The target is inositol-1-monophosphatase from Agaricomycetes.

Target sequence: MSTELSANDLKDILSFTVTLARKAGALILEGSEAIQSAPAQDINEKKNSVDLVTEYDVKVEELVKKEIGEKYPEFKFVGEESYAAGARPELTDAPTFCVDPIDGTTNFVHGFPMVCISLGLIYKQRPILGVIYNPFLDHLYTGIKSQGSYLTRNSKEPVKLPLAAPKPLASLSQALLAVEWGSDRSKKAIDGKGNSFKRLAVDGAEIVGGKMAHSLRSLGSAALNFAMVAQGGLDAYWWVPCKSLLFSTL

Starting minibinder: MTQEEAYEKALDFYEKYKDRIEDSPSAEIGFFTGLALAGSPQSALRVVIAGDEDLLDEVEEYLNS

The predicted pose of the binder on its target:
Amino acid sequence: MSTELSANDLKDILSFTVTLARKAGALILEGSEAIQSAPAQDINEKKNSVDLVTEYDVKVEELVKKEIGEKYPEFKFVGEESYAAGARPELTDAPTFCVDPIDGTTNFVHGFPMVCISLGLIYKQRPILGVIYNPFLDHLYTGIKSQGSYLTRNSKEPVKLPLAAPKPLASLSQALLAVEWGSDRSKKAIDGKGNSFKRLAVDGAEIVGGKMAHSLRSLGSAALNFAMVAQGGLDAYWWVPCKSLLFSTL
Amino acid sequence: MTQEEAYEKALDFYEKYKDRIEDSPSAEIGFFTGLALAGSPQSALRVVIAGDEDLLDEVEEYLNS
């Protein structure tokens, strides 16, 4: 009953989510200013850039969780910071917001402008609505399953995605691929990623199984890699092995 | 194929290989949000996760479908 979402309900939810993403974006920009203005690290008393990133991750997640909870009290919420203890809830049929408050935290620390908030809605265990907002570039990505996807930039009219007709991808040799090192820098993780990146790059005539991809990109933001795939600027995003998941099933 | 078929194929590929991808809440949230943003069958199929070296040929076959 209250969990049955019509097409008009999804449009209302999208409008709310866009407004929320822009509020979150303003807070992200405030955090960037705080980081850039911070004096040299004081080991005993002063926040360093890592502490400020954590503070703003929490502030943005709390803002988003509060406003979603007030507007849609029956919706579930899954945020990156709210899973610090490692337990993962089972995904239900209820509408569930999945939020990454600051995607691209290394970029955020350095002032490299590939940073965003990511807000996805899962309904009946399927992703149906997405908003990705990069406040540094003012790039807003929006979409509702079966209703189209759009990029809004610099206060201009929305443009339907992808920006150009997708080109055939006959092999990885024609592909522009996103890759990321991630936060796990153990020997095992880096060896896996390094070996994968080598096979993606190398000419198959030099090493059997080499794919000689057109090129690799490391943007430092998972959501923006996927946004670039939706836009048509990247052909895919290549993840590297791990074991743990956000949900037990999907 | 239709956009719905491509969408479900991407989810099936994710479900099949999710235990072999990096534990990254950011990347998983980004995948779900990105799949919701896909505007064509090709775009949906290219919202892909899979990453260890021994899956490279299978991922290539998937992307070519």
């Amino acid at each position: 009953m209250s969990t049955e979402l019509s097409a008009n309900d999804l449009k209302d939810i999208l409008s709310f989510t866009v407004t929320l993403a822009r509020k979150a974006g303003a807070l992200i920009l405030e955090g960037s200013e705080a980081i850039q203005s911070a004096p040299a690290q004081d080991i005993n008393e002063k926040k360093n850039s890592v502490d400020l990133v954590t503070e703003y991750d929490v502030k943005v997640e709390e803002l988003v969780k509060k406003e979603i909870g007030e507007k849609y009290p029956e919706f579930k919420f899954v945020g990156e910071e709210s899973y610090a203890a490692g337990a993962r809830p089972e995904l239900t049929d209820a509408p569930t917001f999945c939020v990454d408050p600051i995607d691209g935290t290394t970029n955020f620390v350095h002032g490299f402008p590939m940073v965003c908030i990511s807000l996805g809605l899962i309904y009946k265990q399927r992703p149906i609505l997405g908003v990705i907002y990069n406040p540094f570039l003012d790039h807003l990505y929006t979409g509702i399953k079966s209703q189209g996807s759009y990029l809004t930039r610099n206060s201009k009219e929305p443009v339907k995605l992808p920006l150009a007709a997708p080109k055939p991808l006959a092999s990885l040799s024609q592909a522009l691929l996103a890759v990321e090192w991630g936060s796990d820098r153990s020997k095992k993780a880096i060896d896996g990623k390094g070996n994968s990146f080598k096979r993606l790059a190398v000419d198959g005539a030099e090493i059997v199984g080499g794919k000689m991809a057109h090129s690799l990109r490391s943007l430092g933001s998972a959501a923006l890699n996927f946004a670039m795939v939706a836009q048509g600027g990247l052909d895919a995003y290549w993840w590297v092995p791990c074991k743990s998941l956000l949900f037990s099933t999907l | 194929m239709t956009q719905e078929e491509a969408y479900e194929k991407a989810l099936d590929f994710y479900e099949k290989y999710k235990d072999r991808i990096e534990d990254s809440p950011s990347a998983e949230i980004g995948f779900f949000t990105g799949l919701a943003l896909a505007g064509s069958p090709q775009s949906a199929l290219r919202v892909v996760i899979a990453g260890d070296e021994d899956l490279l040929d299978e991922v290539e076959e998937y992307l070519n479908s």

All structures and binding effects described here come from prediction rather than measurement.

## Trial 1: Y14H

The binder with Y14H is predicted to be comparable to the starting design, which remains the reference. In helix 1, the tyrosine rests against target L250, while the smaller histidine finds no lasting partner. That contact appears to contribute little.

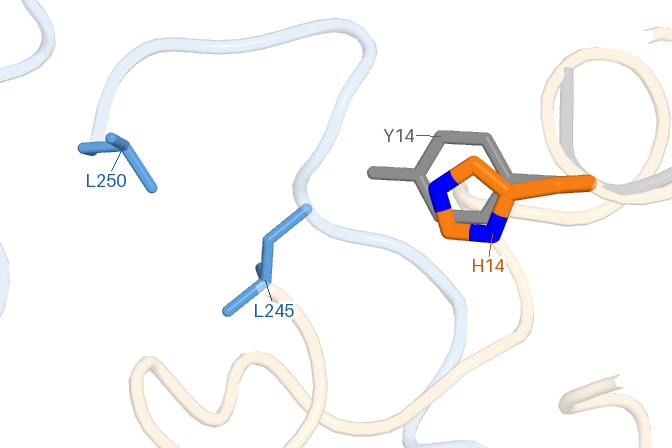
Y14H near target L245 and L250, with the old side chain gray, the new one orange and target residues blue. Dashes in these pictures mark polar contacts in a single prediction; only those that persist from model to model count as bonds in the text.

## Trial 2: V47A+A50F

Against the reference, V47A+A50F likely wins on binding, and both mutations are kept. Alanine loosens helix 3's contact with target F226, but in the following loop F50 gains a backbone hydrogen bond to target W239. Better backbone pairing may outweigh the lost packing, though neither mutation is tested alone.

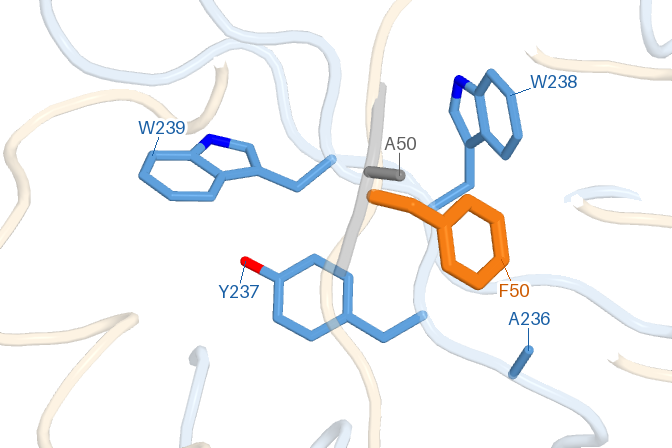
A50F beside target A236, Y237, W238 and W239.

## Trial 3: Y7L+S26N+F32L+L63G

Y7L+S26N+F32L+L63G likely disfavors complex formation by a wide margin. Leucine cannot replace binder Y7's hydrogen bond to the target P127 backbone, and L32 reaches target I122 but no longer P127. Binder N26 keeps the hydrogen bond to target E80 but loses that to D100, while G63 lets go of target A236. The cost may be spread across these losses.

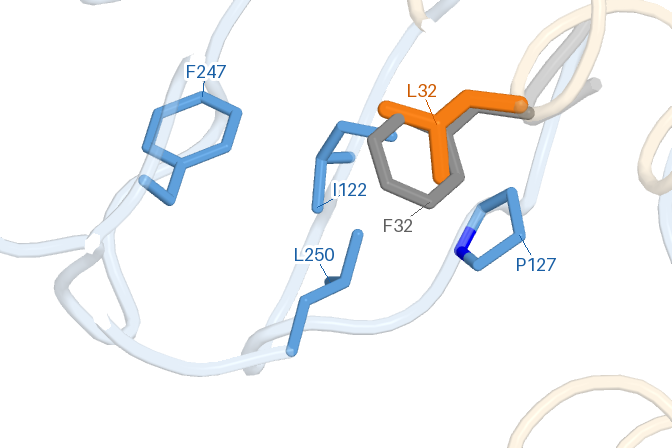
F32L with target I122, P127, F247 and L250.

## Trial 4: S24D

With S24D, predicted binding is about the same, so the reference stands. The loop serine only grazes target W239, and aspartate sits more closely against it, apparently to little effect.

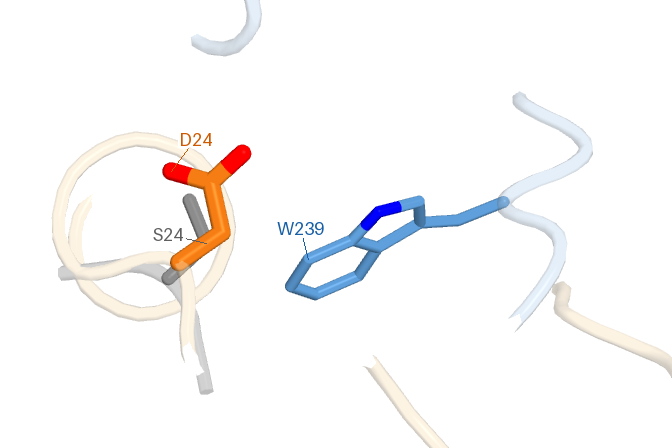
S24D next to target W239.

## Trial 5: K9R

K9R likely ties with the reference on binding and is not kept. The swap preserves a positive charge on helix 1, where neither side chain steadily engages the target.

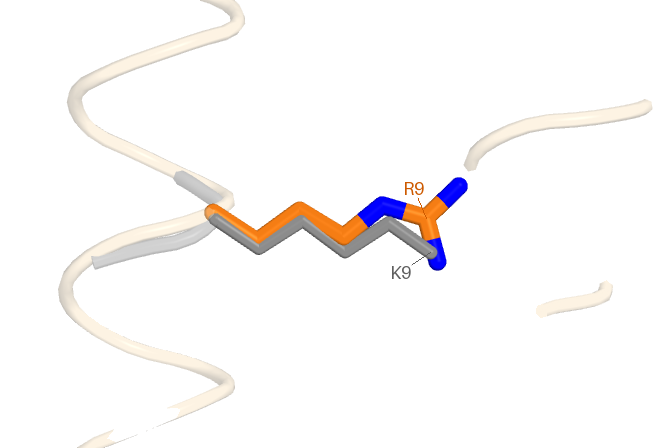
K9R, with no target residue near enough to draw.

## Trial 6: D19V+R20N+L37N+G39N

D19V+R20N+L37N+G39N likely disfavors complex formation. On helix 2, L37 nestles against target G130, I132, Y141 and T142, and of that packing asparagine retains only G130. The new asparagines all gain hydrogen bonds to the target backbone, but these may not repay the lost hydrophobic contact. Binder E22 also loses its salt bridge to target K193.

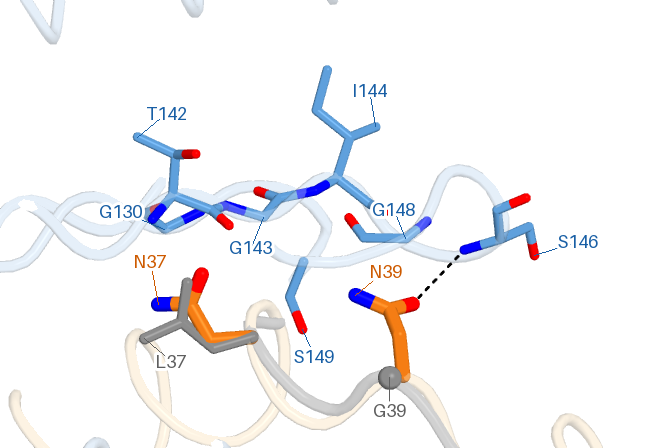
L37N+G39N among target G130, T142, G143, S146, G148 and S149.

## Trial 7: Q3E+S24D+A27L+S43A

The binder with Q3E+S24D+A27L+S43A is predicted to be a stronger hit and becomes the reference. On helix 2, L27 reaches target Y237 where alanine met W239, and on helix 3, A43 settles against target V229. Binder E22 also gains hydrogen bonds to target S183.

Binder E3 and D24 make little contact, and S24D alone was neutral. The new nonpolar packing is therefore a plausible explanation, although no single mutation can be credited.

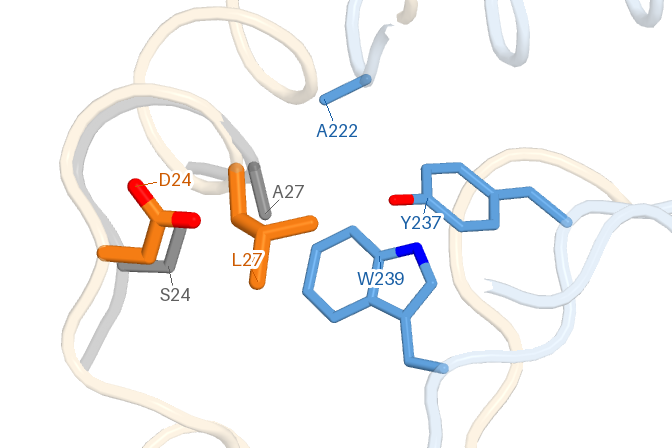
A27L+S24D with target A222, Y237 and W239.

## Trial 8: E22L+I29S

Against the reference, E22L+I29S likely loses on binding. Leucine removes the loop glutamate's salt bridge to target K193 and its hydrogen bonds to S183. On helix 2, serine only skims target C98, V99 and D100, where isoleucine fits snugly. Either loss could be responsible.

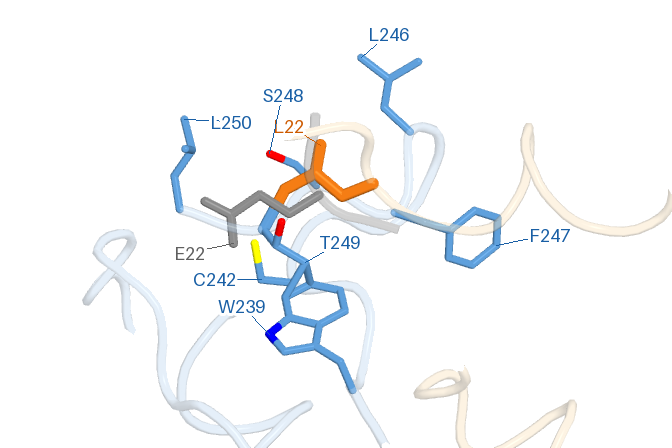
E22L with target residues including W239 and C242.

## Trial 9: Y7L+G34K+I49E+E53S

Y7L+G34K+I49E+E53S likely disfavors complex formation severely. The variant cannot be placed reliably on the target, so its contacts are unknown. In the reference, G34 lies near target F226 and I49 lies along target A236, Y237 and W238. Putting charges against these largely nonpolar surfaces could be costly, as could removing binder Y7's hydrogen bond.

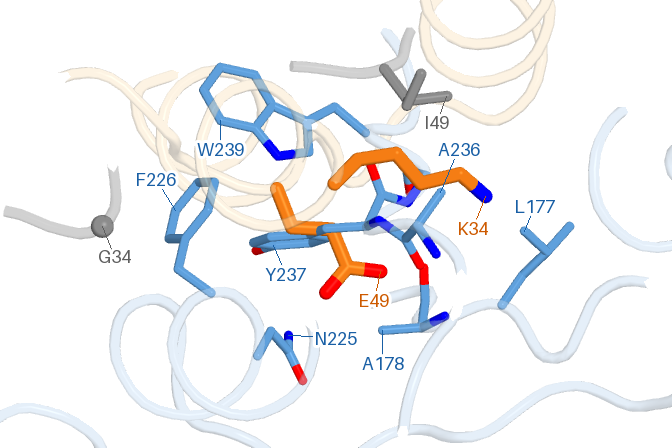
I49E+G34K overlaid on the reference pose, near target F226 and A236 to W239.

## Trial 10: I49A

The binder with I49A is expected to match the reference, which stays in place. Alanine gives up packing with target A236 and Y237 but preserves contact with W238 and the backbone hydrogen bond to W239. Backbone pairing may matter more than bulk at this loop position.

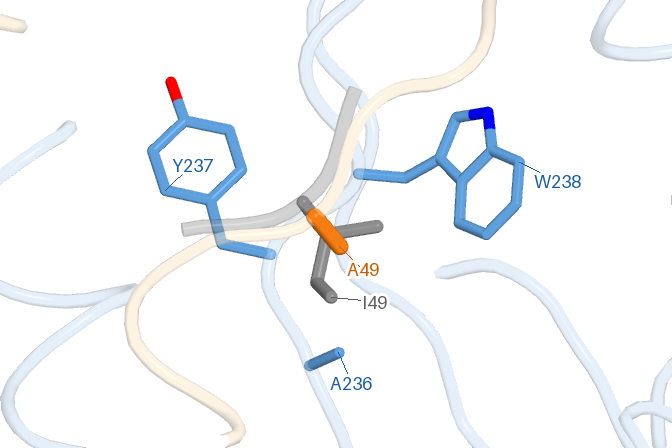
I49A alongside target A236, Y237 and W238.

## Trial 11: E3H+G30I+I49W+G51V

E3H+G30I+I49W+G51V likely loses heavily to the reference on binding. Binder I30 adds contacts with target D100, A222, A223 and F226, but W49 and V51 both lose their backbone hydrogen bonds to target W239. Binder E22's salt bridge to target K193 goes too. The extra bulk may push the binder out of alignment.

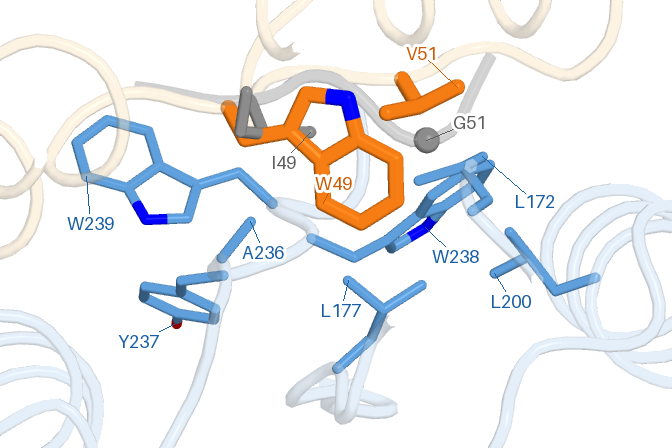
I49W+G51V with target L172, L177, L200 and A236 to W239.

## Trial 12: L55D

L55D likely favors complex formation and joins the reference. Neither residue at this helix 4 position steadily touches the target, so direct contacts do not explain the gain. Aspartate may suit an exposed site better, and packing shifts elsewhere, with binder L27 reaching target F226 and binder T33 reaching target L119.

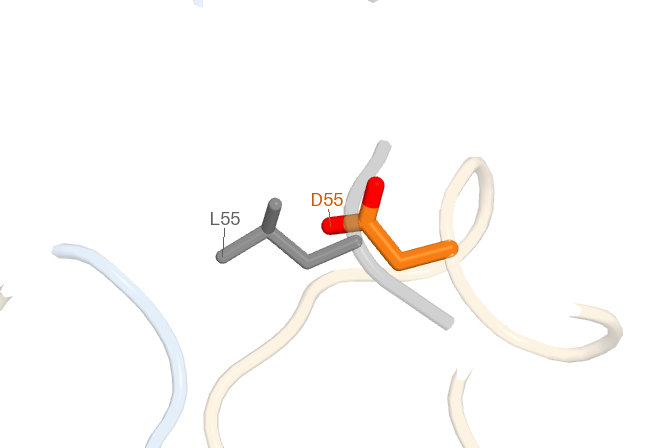
L55D, with no target residue within drawing range.

## Trial 13: L11R

The binder with L11R is predicted to be a far weaker hit. On helix 1, leucine lies against target R126 and P127, whereas arginine brings its positive charge close to R126. Repulsion probably unsettles this patch, since binder Y7 also loses its hydrogen bond to target P127 and its contact with K145.

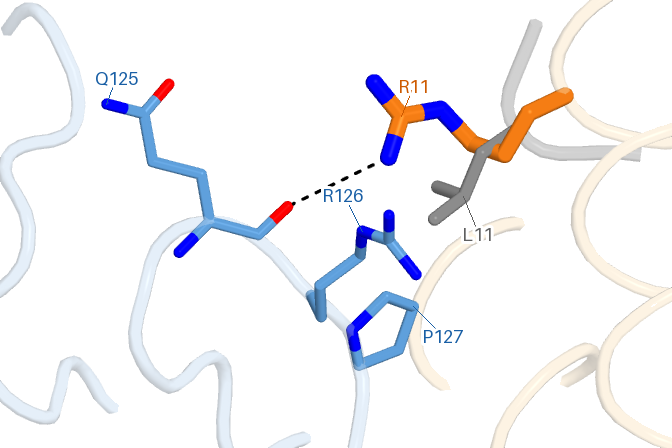
L11R beside target Q125, R126 and P127.

## Trial 14: F31Y+I49Y

Against the reference, F31Y+I49Y likely loses badly on binding. On helix 2, F31 touches target F226 and W239, but tyrosine keeps only F226. Binder Y49 preserves the backbone pairing and adds contact with target A236. A buried hydroxyl or crowding could be at fault, but these modest changes do not explain so large a drop.

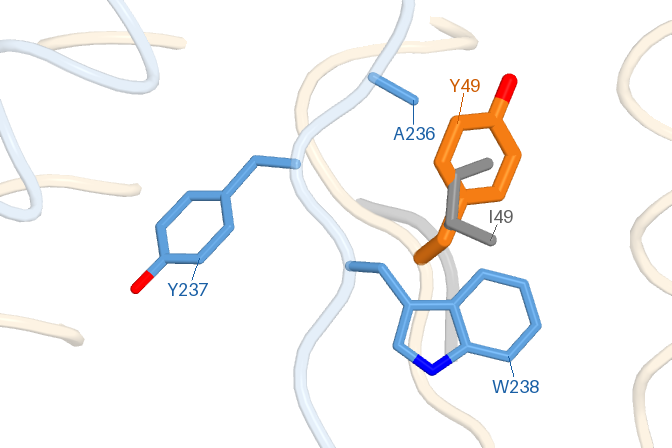
I49Y with target A236, Y237 and W238.

## Trial 15: E4D+A38Y+D52E+D54Y

E4D+A38Y+D52E+D54Y likely makes complex formation much less favorable. Binder D4 retains the salt bridge to target K145, and the other sites make glancing contacts at most, before or after. The harm may be indirect, as binder R20 and I49 lose backbone hydrogen bonds to target C242 and Y237, respectively.

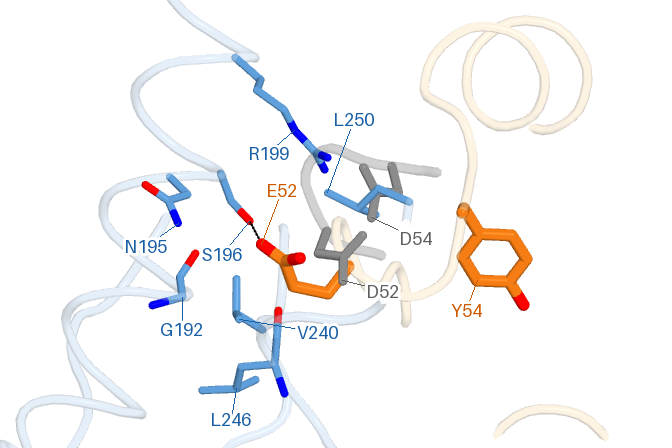
D52E+D54Y near target G192, N195, S196 and R199.

## Trial 16: G51Y

The binder with G51Y is expected to be weaker than the reference. The loop glycine hydrogen-bonds through its backbone to target W238 and W239. Tyrosine trades those bonds for packing against target W239 and P241. Valine in trial 11 also lost the pairing, which suggests that the loop needs glycine's small size or flexibility.

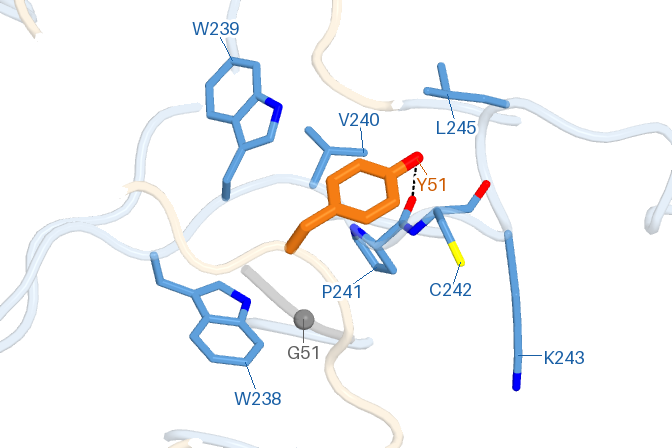
G51Y beside target W238, W239, V240 and P241.

## Trial 17: E8D+L27M

E8D+L27M likely ties on binding, leaving the reference unchanged. The shorter acid on helix 1 still forms a salt bridge with target R126. Methionine loses target F226 but maintains contact with Y237 and W239, so both swaps seem to preserve the chemistry that matters.

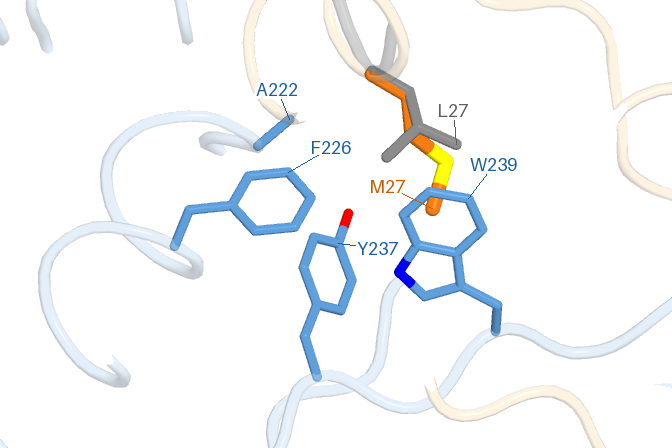
L27M among target A222, F226, Y237 and W239.

## Trial 18: Q42A+R46Q

Q42A+R46Q likely disfavors complex formation strongly. On helix 3, R46 hydrogen-bonds to the backbone of target K167 and Y237 and lies across L169, D235 and A236. Glutamine retains only the D235 contact, while binder A42 largely withdraws from target P166. Losing the arginine's network is a plausible cause, though it is not tested separately.

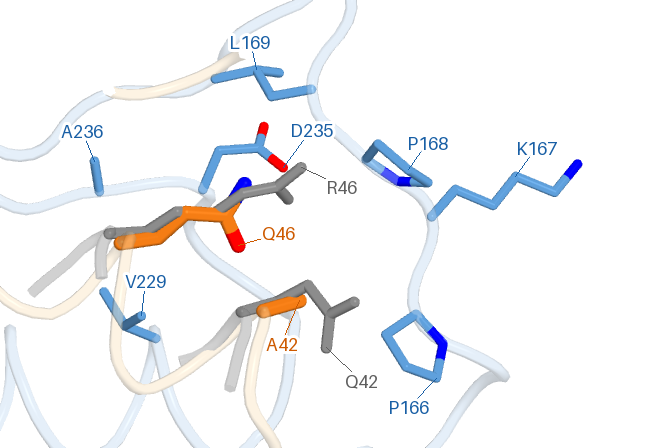
Q42A+R46Q with target P166, K167, L169, D235 and A236.

## The final design

The best design is the reference from trial 12, carrying Q3E+S24D+A27L+S43A+V47A+A50F+L55D. It is predicted to bind far better than the start, with a confidently modelled interface.

Final sequence: MTEEEAYEKALDFYEKYKDRIEDDPSLEIGFFTGLALAGSPQAALRAVIFGDEDDLDEVEEYLNS

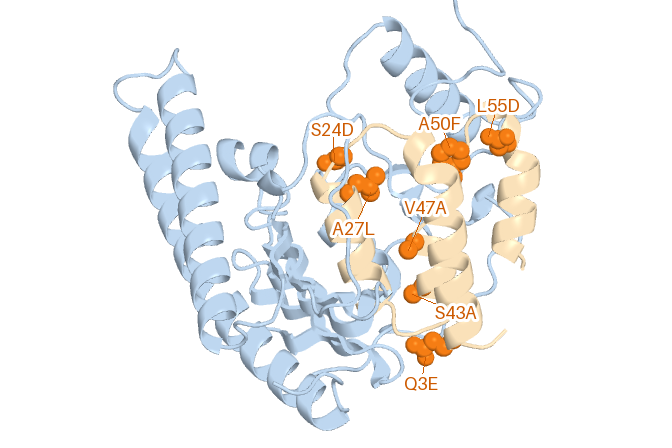
The final complex, with the target pale blue, the binder pale orange and side chains that differ from the start as orange spheres.

## What this target wants

The predictions favor a hydrophobic face on helix 2. Binder position 27 takes leucine or methionine against target Y237 and W239, supported by binder I29, F31, F32 and L37. Next to helix 3, the loop should pair with the backbone of target Y237 and W239, using isoleucine or alanine at binder position 49 and glycine at 51. Alanines at binder positions 43 and 47 and phenylalanine at 50 belong to favored combinations, and aspartate at 55 helps on its own.

Around this core, the favored designs keep binder Y7 and L11 against target P127, and acids at binder positions 4, 8 and 22 facing target K145, R126 and K193. They also retain binder S26's hydrogen bonds to target E80 and D100, and binder R46's reach to target K167.

The clearest things to avoid are a positive charge at binder position 11 and bulk at 51. Combined mutations also argue, less directly, against aromatic or charged residues at 49, polar replacements at 29, 31 and 37, and shortening R46.